# Editing an antibody Fv against a Streptomyces SseB domain protein

The starting design was an antibody Fv modelled against an SseB protein N-terminal domain-containing protein from Streptomyces, with loops from both chains resting on the target.

Target sequence: MDDEYGPVVASFTRAEFFADGTFIAVPPVVSSAAGLKMPVIITVGARQEFVTGDGGEDDRLRAVLFAVARAVEQAPVGEVCFVVPAGELPCGREPIGADRLIAITEPGDTGEPVLTMMLPGEM

Starting design: VH: QVQLVESGGGVVRPGRSLRLSCAASGFTPGLFSDNWVRQAPGKGLEWVAYIWNFIDFAYYRDSVKGRFTISRDDSKNTLYLQMNSLRTEDTAVYYCARREFSRGFGHNYRFYTDVWGLGTTVTVSS VL: DIVMTQSPLSLSVTPGEPASISCRSSQSDTGGYAYSYIDWYLQKPGHSPQLLIYLVSNRASGVPDRFSGSGSGTEYTLKISRVEAEDVGVYYCMQRQRRPLTFGQGTKLEIK

Computed backbone of the complex, before any changes:
Amino acid sequence: MDDEYGPVVASFTRAEFFADGTFIAVPPVVSSAAGLKMPVIITVGARQEFVTGDGGEDDRLRAVLFAVARAVEQAPVGEVCFVVPAGELPCGREPIGADRLIAITEPGDTGEPVLTMMLPGEM
Amino acid sequence: QVQLVESGGGVVRPGRSLRLSCAASGFTPGLFSDNWVRQAPGKGLEWVAYIWNFIDFAYYRDSVKGRFTISRDDSKNTLYLQMNSLRTEDTAVYYCARREFSRGFGHNYRFYTDVWGLGTTVTVSS
Amino acid sequence: DIVMTQSPLSLSVTPGEPASISCRSSQSDTGGYAYSYIDWYLQKPGHSPQLLIYLVSNRASGVPDRFSGSGSGTEYTLKISRVEAEDVGVYYCMQRQRRPLTFGQGTKLEIK
């Protein structure tokens, strides 16, 4: 019982995930256009699955953010983990076949809410 | 600890407008939703509307959609409910409530609490 | 809309005796989420509602351990192992699985 969330179990900090390329910041102009009022992060794995490819990456990223916003609208009230089925998402150049995207709200380094988009196995 | 105080209730005729305010004292880190819940005299609780602190969408029960508008002024830490075209069935005590949700980094633990105001009374009568 | 139906609507209990309140939802679809989004509230006379139980079975902070919640699917139960005088009021179940958020009709608990 170290705090209201329990003990921190992770072997990496948020800064380390940014430094090794695992976390990629979404430009605020893109997330704001979907109505998200906090910092948004996408993992390199989720980006490769749904965004990366020749041409159109900006459009795919916008589509991902709008799909996440819709999932927030549809989730049970008070959910902090949102599920977006892959059928509602754009397809990257060579997707590995993930069946969904997970969007998780969690505290940032100063306690502010941060939304992290990831693949199910990256939790 | 956040404390919530509603104001702006009163007695009005049908078709008129009122604006309810809910002033929050204190800061809530993390995710929260701000809610309006009403209770007609002698009746149960009825959810009216809510808004999140992290997304720009507002949600309403069908019977008030188009007539009521929920909003927040972050600089004043205040929640509002603009009530237009009031009807007698809108007569109730109106509570504001903040629902706080949390999850720690690297944890699957979910926890939440809520805080309610004391309510403000709206009476719509001819 | 999901209808939450409580039973009984009124309950008169001798202090120290147990009480049990049922709540039935009109739907059981979790939408692919692991939890049932059912909470329990107490509204004491002259007061605003207060959270007792969240996500079926988790006691809110400061709630005595004589309160417990259980259930799954469409059937949920709030139990008070030993009713005390301070427990009087109206108990509501509430679902937040789907919009609109809906409460049960309430169960008034009184002391005999």

H: and L: mark the antibody's heavy and light chains, each numbered sequentially, and unprefixed residues belong to the target. All structures and binding outcomes here came from a prediction model, with nothing measured.

CDR-H2 formed backbone hydrogen bonds with Gly35 and Lys37, placing H:Phe54 and H:Ile55 against a hydrophobic patch of Leu36, Met38, Ala69 and Val72. The light chain held the loop from Ala75 to Glu79, while CDR-H3 made salt bridges to Glu79 and Glu106.

## L:Tyr33Phe and L:Tyr37Trp

This design ranked far lower than the start, which remained the working design. Both tyrosines had touched Pro76, and L:Tyr37 had hydrogen-bonded to Glu79. Replacing its hydroxyl-bearing ring with a bulkier one may have spoiled that fit, but the new pose was too uncertain to interpret.

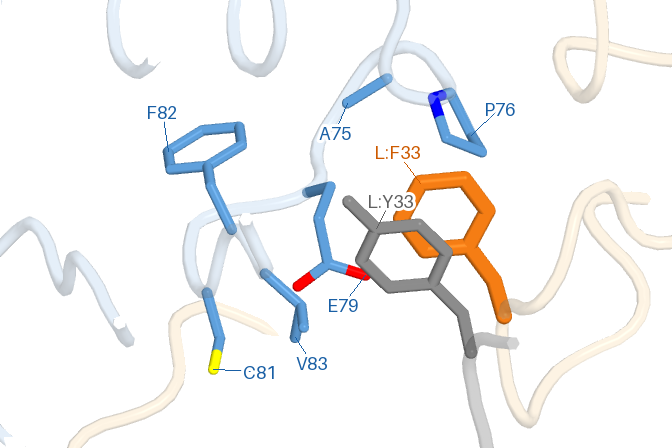
L:Tyr33Phe is shown near Ala75, Pro76 and Glu79, with the old side chain gray, the new one orange and target residues blue. Here and below, any dashes link polar atoms that lie close in one sampled model; the description keeps to bonds found in a majority of the models.

## H:Phe54Leu and H:Phe111Tyr

The calculation favored this pair, and it became the working design. H:Leu54 kept the backbone bond to Lys37 and the contacts with Met38 and Val72, and also reached Phe82. A branched aliphatic group may have fitted the patch better than a flat ring. Position H:111 had no lasting target contact either way, though the edits were not tested separately.

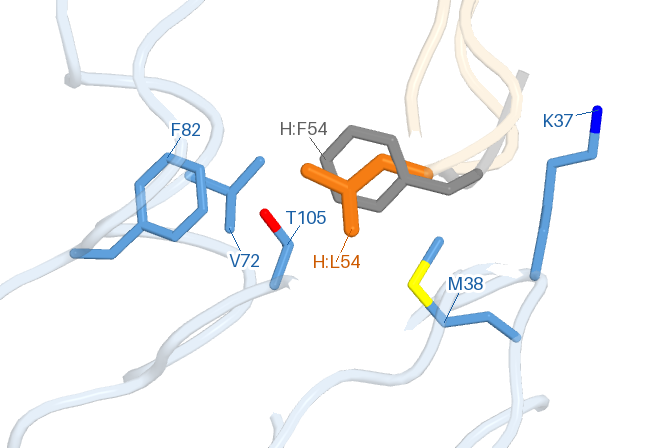
H:Phe54Leu is shown with Lys37, Met38, Val72 and Phe82.

## H:Arg110Val

Valine underperformed in silico and was dropped. The arginine had formed a salt bridge with Glu79 and leaned on Val80. The short, neutral replacement did neither, which plausibly explained the decline.

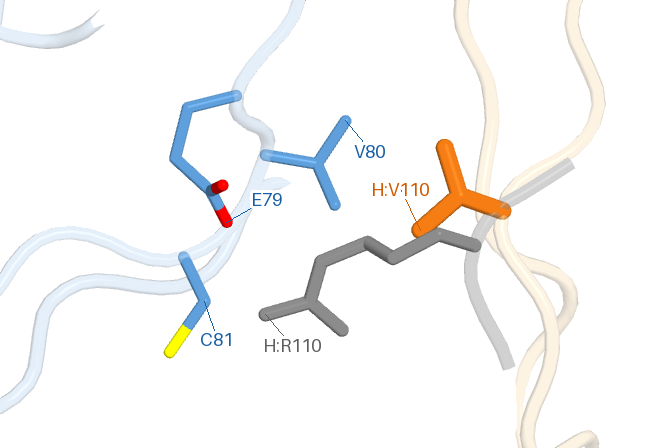
H:Arg110Val is shown beside Glu79, Val80 and Cys81.

## H:Ser102Leu, H:Arg103Trp, H:Phe105Ser and L:Tyr33Phe

Together these edits outperformed the working design in silico, and all were carried forward. Where H:Arg103 had touched Val80 and Ile104, tryptophan lay against Thr105, Glu106, Pro107 and Pro113 and hydrogen-bonded to the Gly111 backbone. An indole offers prolines a broad face and can donate a hydrogen bond, making it a likely, though unisolated, contributor.

H:Leu102 made no stable contact, H:Ser105 gave up a contact with Val8, and L:Phe33 kept the tyrosine's neighbors. That last observation suggested L:Tyr37Trp had been the larger problem earlier.

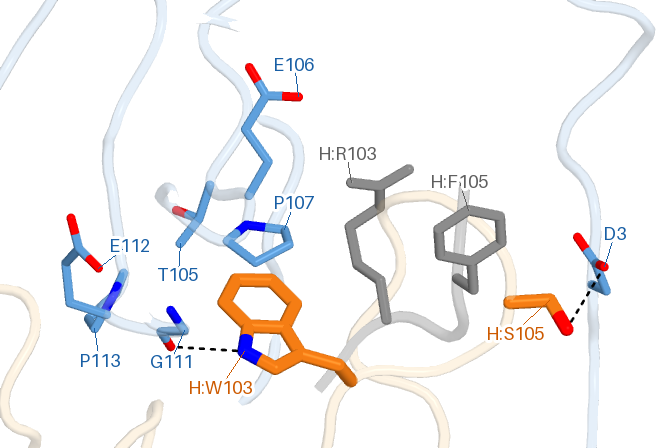
H:Arg103Trp and H:Phe105Ser are shown near Thr105, Pro107, Gly111 and Pro113, with the old binder overlaid on the new pose.

## H:Leu54Asp

Aspartate was strongly disfavored by the calculation, so leucine stayed. Despite an added backbone bond to Met38, the position lost Val72 and Phe82, and neighboring H:Ile55 lost Gly35, Leu36 and Ala69. The cost of stripping water from a carboxylate beside a hydrophobic patch probably outweighed the new bond.

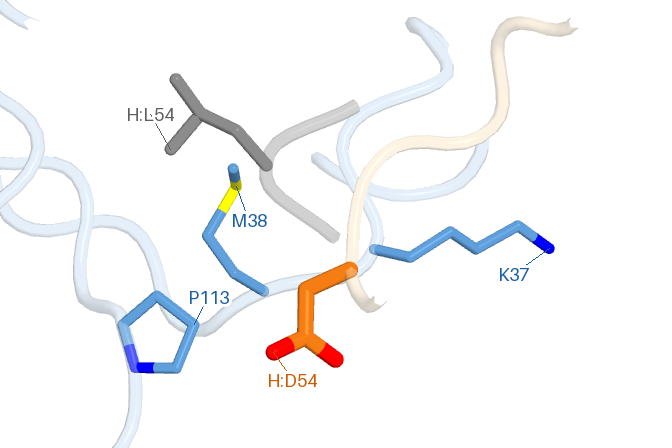
H:Leu54Asp is shown with Lys37, Met38 and Pro113, with the old binder overlaid on the new pose.

## H:Ile55Thr and H:Ser105Tyr

The pair ranked lower and was set aside. Isoleucine had nestled among Gly35, Leu36, Ala69, Val72 and Glu73, whereas the smaller, polar threonine only grazed the patch. H:Tyr105, like the serine, found no steady partner. Lost hydrophobic packing seemed the likelier cause, even though a salt bridge appeared between H:Asp74 and Lys37.

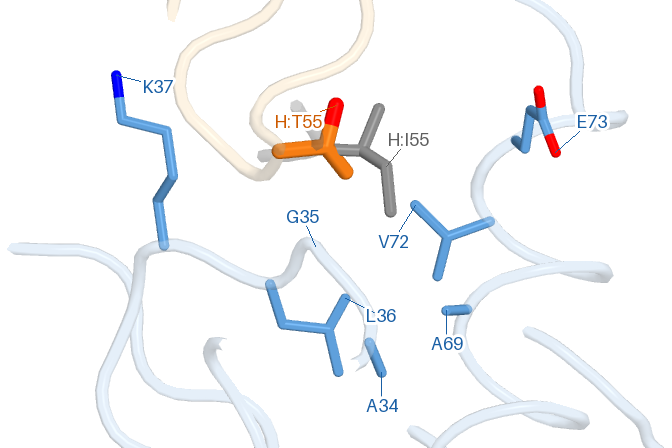
H:Ile55Thr is shown with Gly35, Leu36, Ala69, Val72 and Glu73.

## H:Leu31Asn

Asparagine ranked higher and joined the working design. Leucine had only brushed Val80, and asparagine made similarly faint contact with Glu79, Val80 and Pro113. Elsewhere, H:Trp52 gained Glu79 while H:Leu54 lost Val72 and Phe82. These mixed changes did not clearly explain the gain.

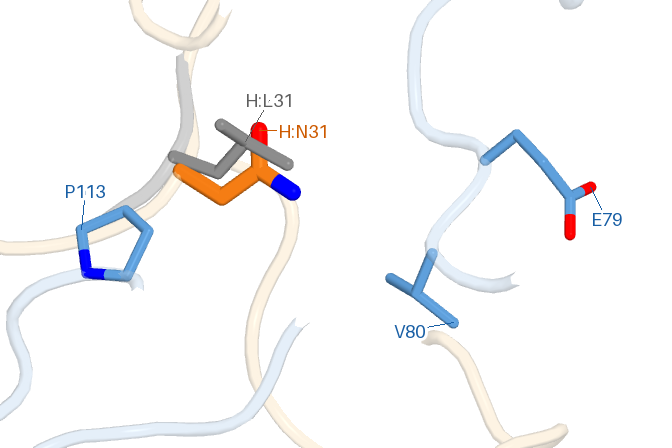
H:Leu31Asn is shown near Glu79, Val80 and Pro113.

## H:Trp52Tyr and H:Ile55Trp

This design underperformed in silico by a wide margin and was discarded. H:Trp52 had spanned Val72, Val77, Gly78, Glu79 and Phe82, but tyrosine offered only a hydrogen bond to the Gly78 backbone. H:Trp55 reached Met38, Phe82 and Leu115 while leaving Ala69 and Glu73. Extra bulk there apparently could not replace the packing at H:52, and may have carried its own cost.

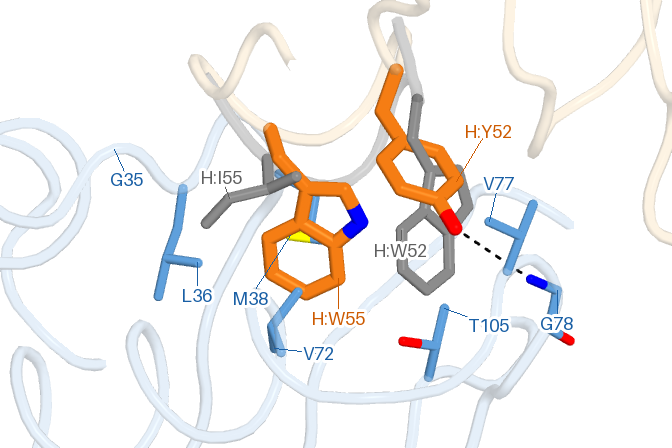
H:Ile55Trp and H:Trp52Tyr are shown with Leu36, Met38, Val72, Val77 and Gly78.

## H:Trp52Asn

On its own, this edit ranked far lower, and tryptophan was retained. Asparagine traded the ring's packing for a backbone hydrogen bond with Lys37. The pose shifted, separating H:Ile55 from Leu36 and H:Trp103 from Thr105, which suggested that the large ring helped seat the whole antibody.

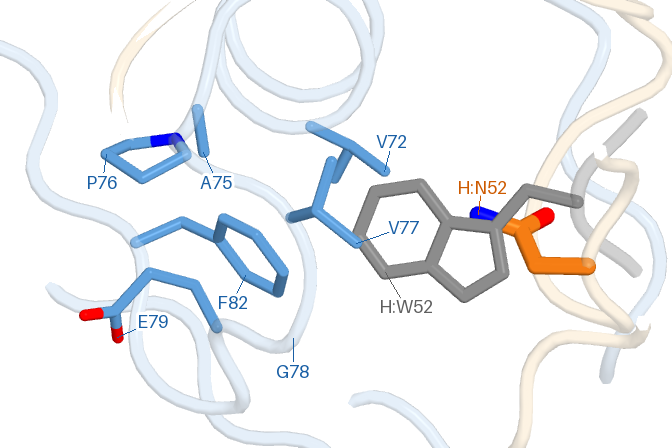
H:Trp52Asn is shown with Val72, Val77, Gly78, Glu79 and Phe82.

## H:Trp52Ile, H:Leu54Glu, H:Arg110Gln and H:Tyr111His

The calculation heavily disfavored this combination, leaving the working design unchanged. H:Ile52 merely skimmed Val72. H:Glu54 kept Lys37 and Met38 and hydrogen-bonded to Thr105, but lost Pro113. Positions H:110 and H:111 had no persistent contact before or after. Losing the ring and adding charge at H:54 both echoed earlier setbacks, although their shares could not be separated.

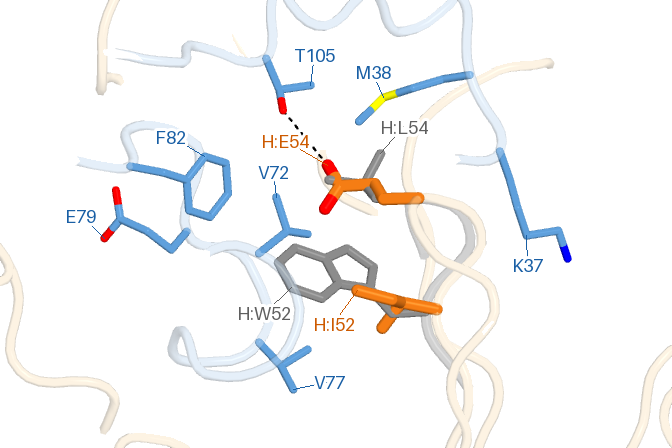
H:Leu54Glu and H:Trp52Ile are shown with Lys37, Met38, Val72 and Thr105.

## H:Leu54Gln, H:Phe101His, H:Leu102Thr and H:Trp103Arg

These edits ranked far below the working design, and none was kept. H:Gln54 preserved leucine's contacts, H:His101 held Gly78 but lost Val77, and H:102 remained unengaged. H:Arg103 made a salt bridge with Glu106 but surrendered Thr105, both prolines and the Gly111 bond. A charge pair seemed a poor substitute for broad aromatic packing.

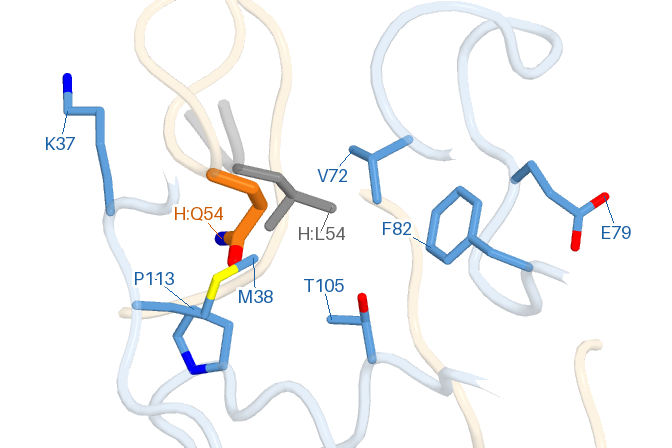
H:Leu54Gln is shown with Lys37, Met38 and Pro113.

## H:Arg110Gly

Glycine ranked about level with arginine, which stayed. Neither held a steady target contact. The Glu79 salt bridge present when valine was tried had already gone from the working design, probably explaining why removing arginine now cost so little.

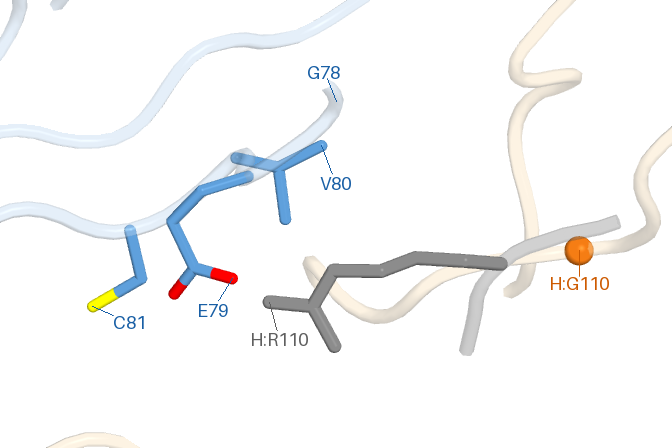
H:Arg110Gly is shown near Gly78, Glu79 and Val80.

## H:Asp56Gly, H:Ser105Asp, H:Tyr112Ile and L:Arg99Pro

The calculation was essentially indifferent to this set, and it was not adopted. H:Gly56 lost the packing against Gly35 and Lys37 but kept the Gly35 backbone bond, which needs no side chain. L:Pro99 lost arginine's bond to the Glu73 backbone, while H:Tyr59 gained packing against Glu73, perhaps compensating. Neither H:Asp105 nor H:Ile112 engaged the target steadily.

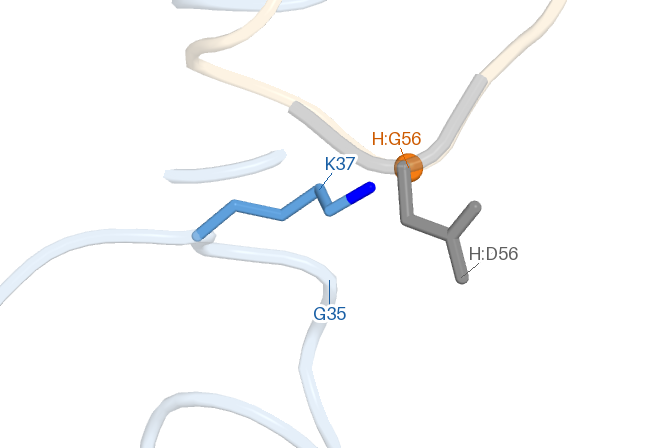
H:Asp56Gly is shown beside Gly35 and Lys37.

## H:Ser33Leu and L:Gln97Ile

In silico, the pair greatly underperformed and was rejected. Leucine pressed against Val77, which serine had only brushed, but H:Trp52 lost Val77, Gly78 and Glu79. Position L:97 stayed in glancing contact with Pro76. The added bulk at H:33 may have crowded the target loop away from the tryptophan.

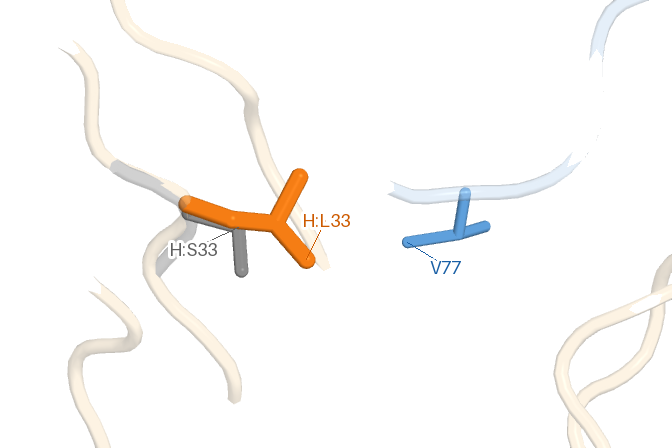
H:Ser33Leu is shown next to Val77.

## The final design and what the target wants

The best design was the one completed by H:Leu31Asn, and it ranked far higher than the start in predicted binding. It also carried H:Phe54Leu, H:Ser102Leu, H:Arg103Trp, H:Phe105Ser, H:Phe111Tyr and L:Tyr33Phe.

Final design: VH: QVQLVESGGGVVRPGRSLRLSCAASGFTPGNFSDNWVRQAPGKGLEWVAYIWNLIDFAYYRDSVKGRFTISRDDSKNTLYLQMNSLRTEDTAVYYCARREFLWGSGHNYRYYTDVWGLGTTVTVSS VL: DIVMTQSPLSLSVTPGEPASISCRSSQSDTGGFAYSYIDWYLQKPGHSPQLLIYLVSNRASGVPDRFSGSGSGTEYTLKISRVEAEDVGVYYCMQRQRRPLTFGQGTKLEIK

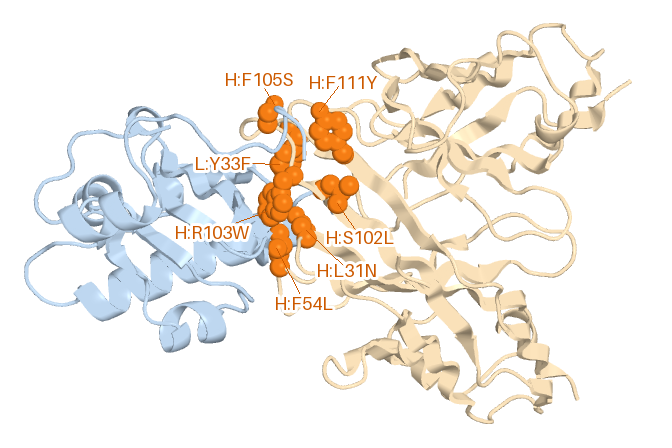
The final complex is shown with the target pale blue, the binder pale orange and side chains that differ from the start as orange spheres.

The predictions favored a hydrophobic CDR-H2, held by backbone bonds to Gly35 and Lys37, with tryptophan at H:52, leucine at H:54 and isoleucine at H:55. They also favored designs with tryptophan at H:103 against Pro107 and Pro113, although that evidence came from combined edits. Around the Ala75 to Glu79 loop, the preferred design used the aromatic rings of H:Tyr50, H:Phe101, L:Phe33 and L:Tyr37, with hydrogen bonds from L:Tyr37 and L:Arg96.

By the same predictions, the clearest things to avoid were shrinking H:52 and placing a negative charge at H:54. Paired edits also cautioned against a small polar residue at H:55 and extra bulk at H:33 or L:37. New hydrogen bonds and salt bridges repeatedly failed to rescue designs that gave up the central hydrophobic packing.